Antibody Fv variants against a Bacillota acyltransferase

Target, an acyltransferase from Bacillota: MGVVSKIIDRVARRNPIEYARKLGVKVGNECRFTGNPGWGSEPWLIQIGNHVLLSSDIKFITHDAATFLFRDTEAYKNVFKFAPIVIQDNCFIGMRATILPGVEIGLNSIVAAGSVVTRSVPPGEVWGDCPKTRII

Starting Fv, with heavy (H:) and light (L:) chains each numbered sequentially: VH: EVQLVQSGAEVKKPGESLKISCKGSGYDFTVYAIGWVRQMPGKGLEWMGMIFIILSKIYYSEKFKVQVTISADKSISTAYLQWSSLKASDTAMYYCARLNKGQSLSADYWGQGTLVTVSS VL: DIVMTQTPLSLSVTPGQPASISCRSSQSLTFSSLFNFLHWYLQKPGQSPQLLIYEASNRFSGVPDRFSGSGSGTDFTLKISRVEAEDVGVYYCMQSYIIPLTFGQGTKVEIK

Folding the sequences together gives this model.
């Protein structure tokens, strides 16, 4: 990869939604990314719906043998299977969240900052261990 | 306007090397992947592998992983398929195709094909 | 590997009559009811393959509306409402869900 190619790459990353679409991520309308998410190795398996806010330092994992330690036996028998990720409409994903393979985040949901999302989130839920948020 | 133009037909002997090319034009070459597909005479289509230009990542079918090398030169919008030592069983038509990542890797435009004939 | 099975393997059709081609996968190609990782191609005699339908049901640009795709999960169908002479060739389904990408065996469509 030449020096010119690296410069072009940097310019593309300044527009994170456009960059995600170039990688193959399906991104809906009215979204806001406040940083450049880590899309992983299979970005075409990721869909972001409409009106979704992705905070900084989000990480998506669509295929990774290292995640097999968090799996139910039946769901993840083949450690090298691809597993799509979907974030439905009107979701907020907090800073530094990690989204594991096969997770669907339902409509109108919130993922707390720093969370590791290991299973799908039903619509209208708040995911994560944020004691202050859960009290209210 | 989108075009994939492949290098011309090749006639080779067993043991010779070969590098065939696929040049893309009319689109941003780095935004799409390029896949390689083999069609043996009278047979169906077989996916050999693909290269994601912007990710610099190459995927091979296990069947072809040891037999061929896939590469690209983005400065001239060209992908390559390469053998270090051809066999008679490599006689086939080879297609490149543009894989549209926004359409779940549909192969939306195809090259004209490169016929490779390997005979002793 | 995901095995793609097409039926029938050969089809002779009277001009103007409908045709239907089935593609069955060994694993679901549908995720979240939103994606179908299944595409249809036509290879006319002596030509490169060309995309007809992407993501199970979307016609590619320039494809006549007599072609339609449907299905989900493991069962997909390509329909031609009125077969024309120019539709002769071999039809392939392809899955793009799991690497390696795999094609069906092909369905040869001929005119009676």
């Amino acid at each position: 990869m030449g020096v010119v190619s690296k410069i072009i790459d940097r310019v593309a990353r300044r527009n994170p939604i456009e960059y995600a679409r170039k990688l193959g991520v399906k991104v809906g309308n009215e979204c806001r990314f406040t940083g450049n998410p880590g899309w992983g190795s299979e970005p075409w398996l990721i869909q972001i719906g409409n009106h979704v806010l992705l905070s900084s330092d989000i990480k998506f994992i669509t295929h990774d043998a290292a995640t097999f330690l968090f799996r139910d036996t039946e769901a993840y028998k083949n450690v090298f299977k691809f597993a799509p990720i979907v974030i439905q409409d009107n979701c907020f994903i907090g800073m530094r969240a990690t989204i594991l393979p096969g997770v669907e985040i339902g409509l109108n949901s919130i993922v707390a900052a720093g969370s590791v999302v290991t299973r799908s989130v039903p619509p209208g839920e708040v995911w994560g261990d944020c004691p202050k948020t859960r009290i209210i | 306007e989108v075009q994939l133009v492949q290098s011309g037909a090749e006639v080779k002997k067993p043991g010779e090397s070969l590098k065939i090319s696929c040049k893309g034009s009319g689109y941003d070459f780095t935004v799409y992947a390029i896949g390689w597909v083999r069609q043996m005479p009278g047979k169906g289509l077989e996916w050999m592998g693909m290269i994601f230009i912007i990710l610099s990542k190459i995927y091979y079918s296990e069947k072809f992983k040891v037999q061929v090398t896939i590469s690209a030169d983005k400065s001239i919008s060209t992908a390559y398929l390469q053998w270090s030592s051809l066999k008679a069983s490599d006689t086939a038509m080879y297609y490149c195709a543009r894989l549209n990542k926004g359409q779940s890797l549909s192969a939306d435009y195809w090259g004209q094909g490169t016929l490779v004939t390997v005979s002793s | 590997d995901i095995v793609m099975t097409q039926t029938p393997l050969s089809l002779s059709v009277t001009p103007g009559q409908p045709a239907s081609i089935s593609c069955r996968s060994s694993q679901s190609l549908t995720f979240s009811s939103l994606f179908n990782f299944l595409h249809w191609y036509l290879q006319k005699p002596g030509q490169s393959p060309q995309l007809l339908i992407y993501e199970a049901s979307n016609r590619f640009s320039g494809v006549p509306d007599r072609f339609s795709g449907s299905g989900s999960g493991t069962d997909f169908t390509l329909k031609i409402s009125r077969v024309e002479a120019e539709d002769v060739g071999v039809y392939y389904c392809m899955q793009s869900y799991i690497i390696p990408l795999t094609f069906g065996q092909g369905t040869k469509v001929e005119i009676k």

Nothing was tested at the bench; all structures and effects on binding were computed predictions.

1. H:valine 31, in CDR-H1, was changed to glutamine. The valine had rested against Lys22 in a target helix. The change probably left the Fv binding less tightly than the starting design, which remained the baseline. The glutamine could not be placed reliably, so losing a small nonpolar contact was only a tentative explanation.

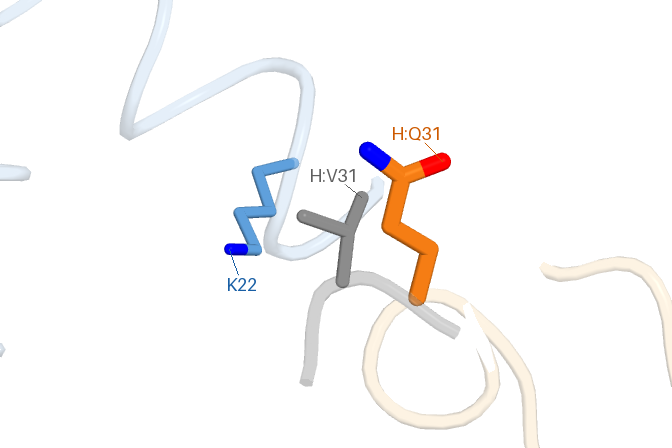
H:valine 31 to glutamine beside target Lys22, with the old side chain gray, the new one orange and target residues blue. The close-ups each come from a single predicted structure, whose polar contacts are dashed; the text counts only contacts that most of the models share.

2. H:glycine 102, in CDR-H3, was changed to glutamine. The glycine had only grazed target Lys26. The change likely favored complex formation by a wide margin, and this mutant became the baseline. H:Gln102 hydrogen-bonded to the backbone of target Arg21 and Val25 and lay against Lys26, while several contacts shifted elsewhere. Its long, amide-tipped side chain presumably reached backbone groups left exposed where the target helix gave way to a loop.

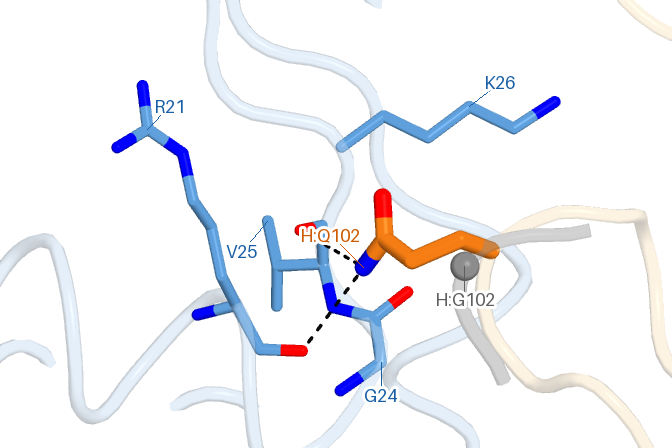
H:glycine 102 to glutamine, with target Arg21, Gly24, Val25 and Lys26.

3. H:phenylalanine 52, in CDR-H2, was changed to asparagine. Its ring had lain against target Trp44. Introducing asparagine was predicted to raise binding, and the change was carried forward. H:Asn52 hydrogen-bonded to the backbone of target Leu23, and H:Ile54 gained contact with that leucine, although some light-chain contacts with target Trp44, Leu45 and Ile46 lapsed. A small amide may have suited this helix end better than a bulky ring.

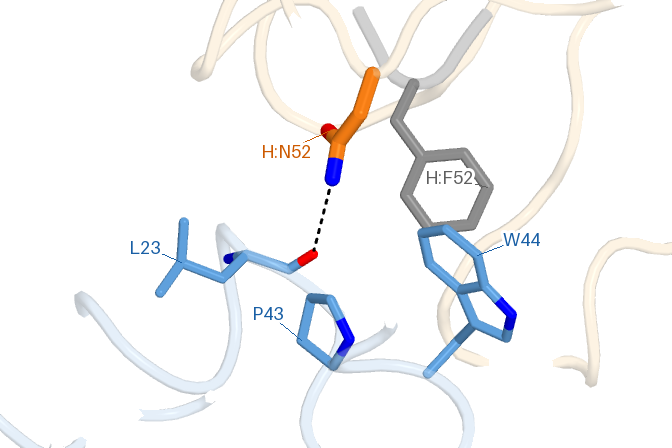
H:phenylalanine 52 to asparagine, with target Leu23, Pro43 and Trp44.

4. In CDR-L3, L:tyrosine 97 was changed to leucine and L:isoleucine 98 to glutamine. The tyrosine had touched target Pro84, while the isoleucine had no lasting target partner. The predicted affinity of this mutant exceeded that of the baseline, and both changes were kept. L:Leu97 still met Pro84, and L:Gln98 lay against target Phe82 and hydrogen-bonded to its backbone. The added hold on that loop was a plausible cause, but neither change was tried alone.

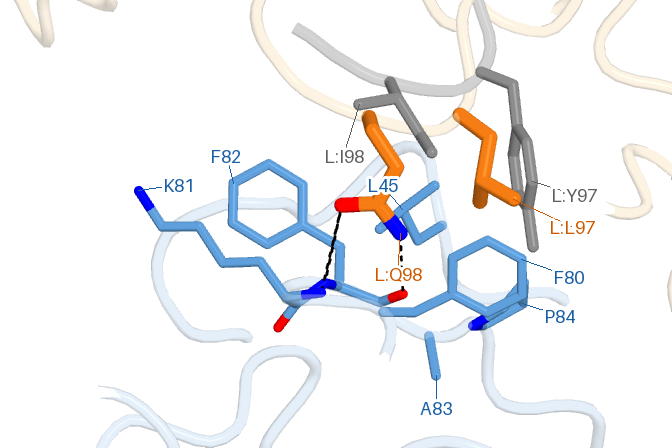
L:tyrosine 97 to leucine and L:isoleucine 98 to glutamine, with target Leu45 and Phe80 through Pro84.

5. H:lysine 101, in CDR-H3, was changed to isoleucine. The lysine had hydrogen-bonded to the backbone of target Lys22 and run alongside Leu23 and Gly24. Relative to the baseline, the change seemed in the model to disfavor complex formation, and it was dropped. H:Ile101 kept only Gly24, and neighboring H:Gln102 lost two backbone hydrogen bonds and its contact with target Lys26. A shorter, branched side chain without an amine apparently unsettled both positions, despite new contacts from H:Val31 and H:Leu55.

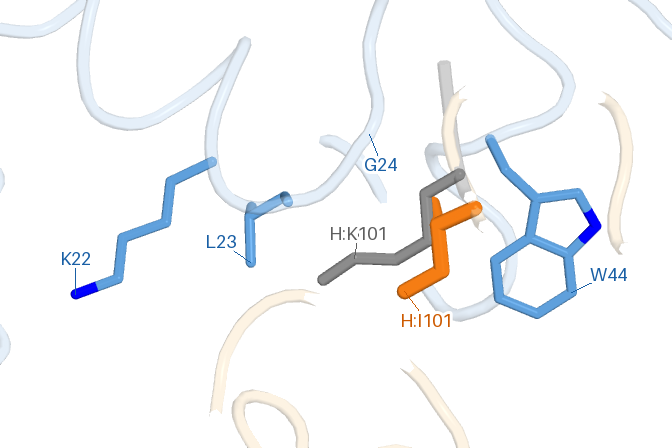
H:lysine 101 to isoleucine, with target Lys22, Leu23, Gly24 and Trp44.

6. H:lysine 101 to isoleucine was combined with H:glutamine 102 to glycine. Between them, the old residues had hydrogen-bonded to the backbone of target Arg21, Lys22, Gly24 and Val25. For this pair, predicted binding went down, and the baseline stood. H:Ile101 touched target Gly24 and Trp44, H:Gly102 scarcely reached Lys26, and L:Phe35 lost contact with that lysine. Extra packing, including some by H:Leu55, probably could not replace the hydrogen bonds.

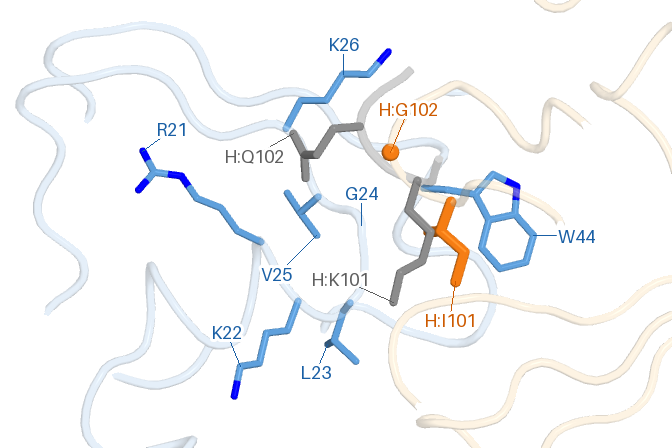
H:lysine 101 to isoleucine and H:glutamine 102 to glycine, with target Arg21 through Lys26 and Trp44.

7. L:glutamine 27, in CDR-L1, was changed to tyrosine. The glutamine had made no consistent contact with the target. The change probably left the Fv binding about as tightly, and it was not kept. L:Tyr27 merely brushed target Lys81, suggesting that the position lay too near the rim for a ring to bury much surface.

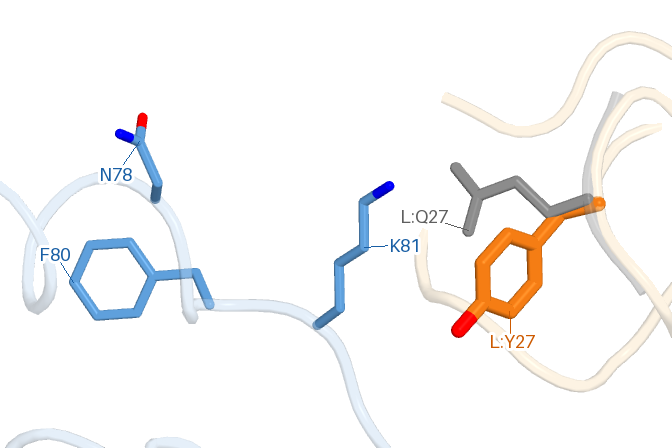
L:glutamine 27 to tyrosine, with target Asn78, Phe80 and Lys81.

8. H:leucine 105, in CDR-H3, was changed to tyrosine, and L:isoleucine 99, in CDR-L3, to valine. They had sat against target Trp44 and Phe82, respectively. Together the changes likely disfavored complex formation, and both were dropped. Each new residue kept its partner, but H:Lys101 lost contact with target Leu23, as did H:Gln102 with Lys26. The larger tyrosine may have displaced CDR-H3, although a cost from the smaller valine could not be excluded.

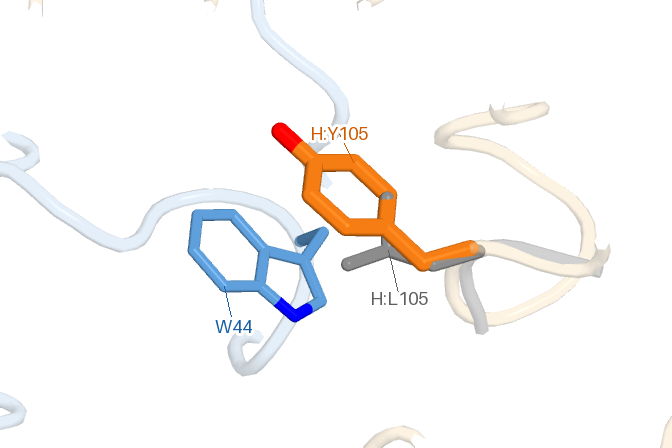
H:leucine 105 to tyrosine, with target Trp44.

9. L:glutamine 98, in CDR-L3, was changed to tryptophan. The glutamine had touched target Phe82 and hydrogen-bonded to its backbone. Introducing tryptophan was expected to leave binding roughly intact, so the baseline kept glutamine. L:Trp98 made both interactions and also reached target Lys81. Engaging Phe82 seemed to matter more here than side-chain size.

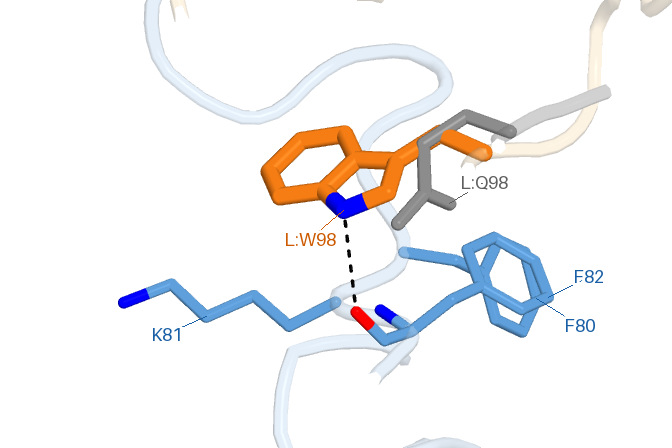
L:glutamine 98 to tryptophan, with target Phe80, Lys81 and Phe82.

10. H:leucine 55, in CDR-H2, was changed to valine. It had leaned on Leu23 in the target helix. The computed affinity with valine about equaled that of the baseline, which was retained. H:Val55 still reached Leu23, so a shorter aliphatic side chain apparently sufficed for this hydrophobic contact.

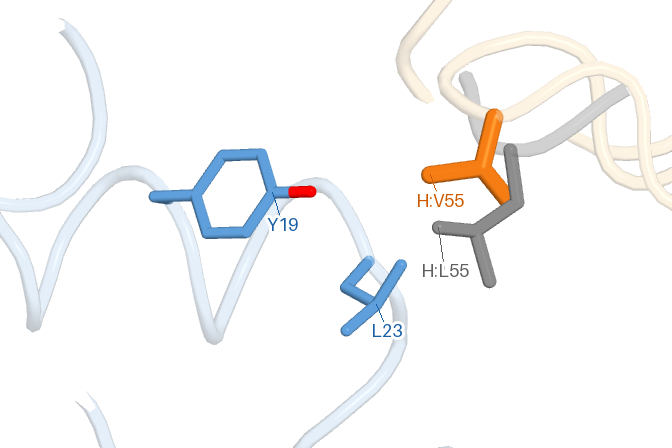
H:leucine 55 to valine, with target Tyr19 and Leu23.

11. H:lysine 57, in CDR-H2, was changed to tyrosine, and L:glutamine 27 to leucine. The lysine had touched Ser41 in a target loop, while the glutamine had no regular partner. Relative to the baseline, the pair seemed to leave modelled complex formation largely unaffected, and neither change was adopted. H:Tyr57 stayed against Ser41, and L:Leu27 met target Phe80. Both sites were probably tolerant, though opposing effects could have cancelled.

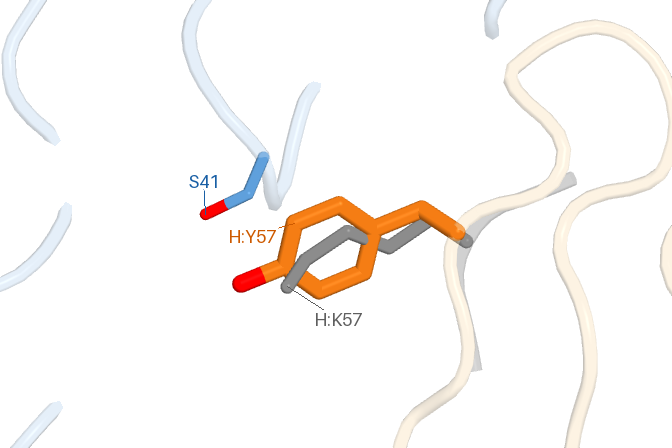
H:lysine 57 to tyrosine, with target Ser41.

12. H:leucine 55, which had contacted target Leu23, was changed to phenylalanine. With this change, predicted binding stayed about level, and leucine was retained. The ring still met Leu23. H:Tyr59 gained a hydrogen bond to target Glu42 and contact with Phe82, and H:Val31 touched Lys22, but H:Lys101 lost its bond to Lys22 and its contact with Gly24. These gains and losses may have balanced.

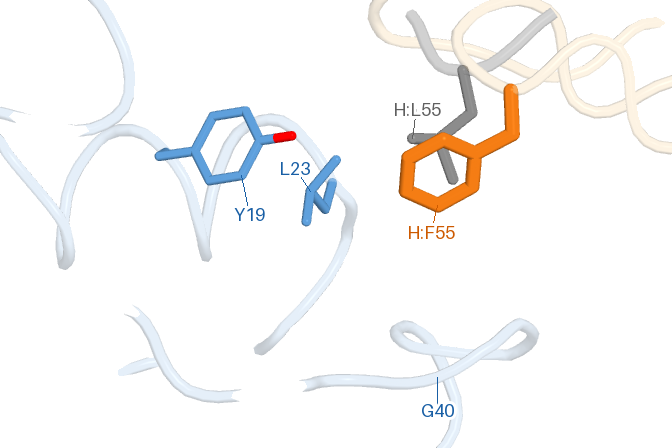
H:leucine 55 to phenylalanine, with target Tyr19, Leu23 and Gly40.

13. H:lysine 101 was changed to aspartate, and L:serine 28, in CDR-L1, to methionine. The lysine had engaged target Lys22, Leu23 and Gly24, whereas the serine had no stable target contact. The pair probably left the Fv binding far less tightly, and it was discarded. H:Asp101 touched target Gly24 and Trp44 without the backbone hydrogen bond, H:Leu55 moved from Leu23 to Pro43, and H:Gln102 lost Lys26. L:Met28 found no partner either. A carboxylate would be expected to sit poorly near the carbonyl oxygens ending a helix, making aspartate the likelier cause, though it was not tried alone.

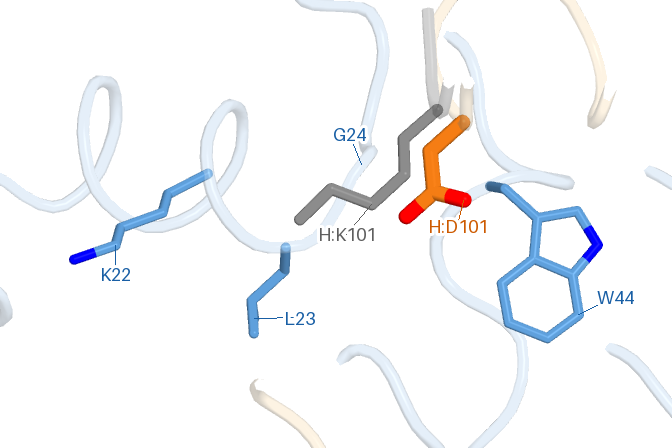
H:lysine 101 to aspartate, with target Lys22, Leu23, Gly24 and Trp44.

14. L:phenylalanine 31, in CDR-L1, was changed to aspartate. Its ring had covered target Pro84, Ile85, Val86 and Gly102. The change likely disfavored complex formation, and it was not kept. L:Asp31 reached only Pro84, and L:Leu34 lost contact with target Gln47. A short, charged side chain presumably covered too little of this nonpolar patch and was costly to strip of water.

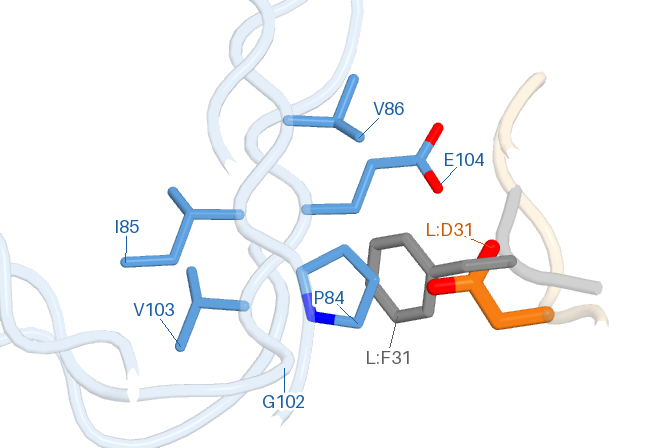
L:phenylalanine 31 to aspartate, with target Pro84 through Val86 and Gly102 through Glu104.

The best design overall was mutant 4, predicted to bind far better than the start. It carried H:glycine 102 to glutamine, H:phenylalanine 52 to asparagine, L:tyrosine 97 to leucine and L:isoleucine 98 to glutamine.

Final Fv: VH: EVQLVQSGAEVKKPGESLKISCKGSGYDFTVYAIGWVRQMPGKGLEWMGMINIILSKIYYSEKFKVQVTISADKSISTAYLQWSSLKASDTAMYYCARLNKQQSLSADYWGQGTLVTVSS VL: DIVMTQTPLSLSVTPGQPASISCRSSQSLTFSSLFNFLHWYLQKPGQSPQLLIYEASNRFSGVPDRFSGSGSGTDFTLKISRVEAEDVGVYYCMQSLQIPLTFGQGTKVEIK

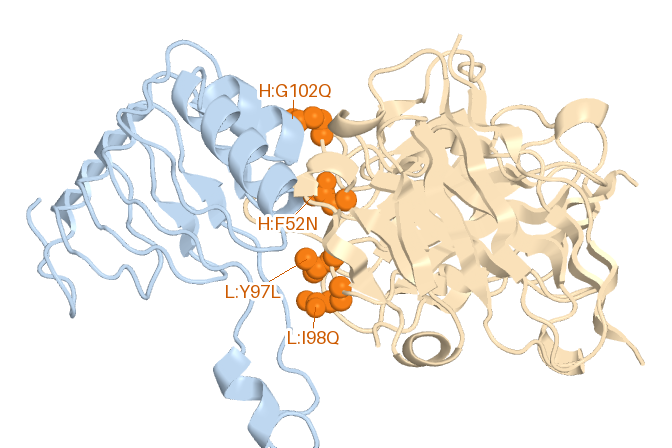
The final complex, with the target pale blue, the Fv pale orange and side chains differing from the start as orange spheres.

Against target Arg21 through Lys26, the predictions favored long hydrogen-bond donors that could reach the backbone, namely H:Lys101 and H:Gln102. Nearby, H:Asn52 was preferred to phenylalanine, although its hydrogen bond did not persist in the final model. The nonpolar patch around target Pro84 and Val86 favored the ring of L:Phe31 over aspartate. In CDR-L3, L:Leu97 was favored together with a residue able to engage target Phe82 and its backbone, either L:Gln98 or L:Trp98. H:Leu105 and H:Tyr59 lay against target Trp44, L:Phe35 and L:Phe37 covered Leu45 and Pro84, and L:Glu55 formed a salt bridge with Lys26, though of these only H:Leu105 was varied.

The predictions tolerated other hydrophobic residues at H:55 and gave little reward for the changes at H:57 and L:27. They argued against isoleucine and probably aspartate at H:101, glycine at H:102, glutamine at H:31, aspartate at L:31, and the pairing of H:Tyr105 with L:Val99.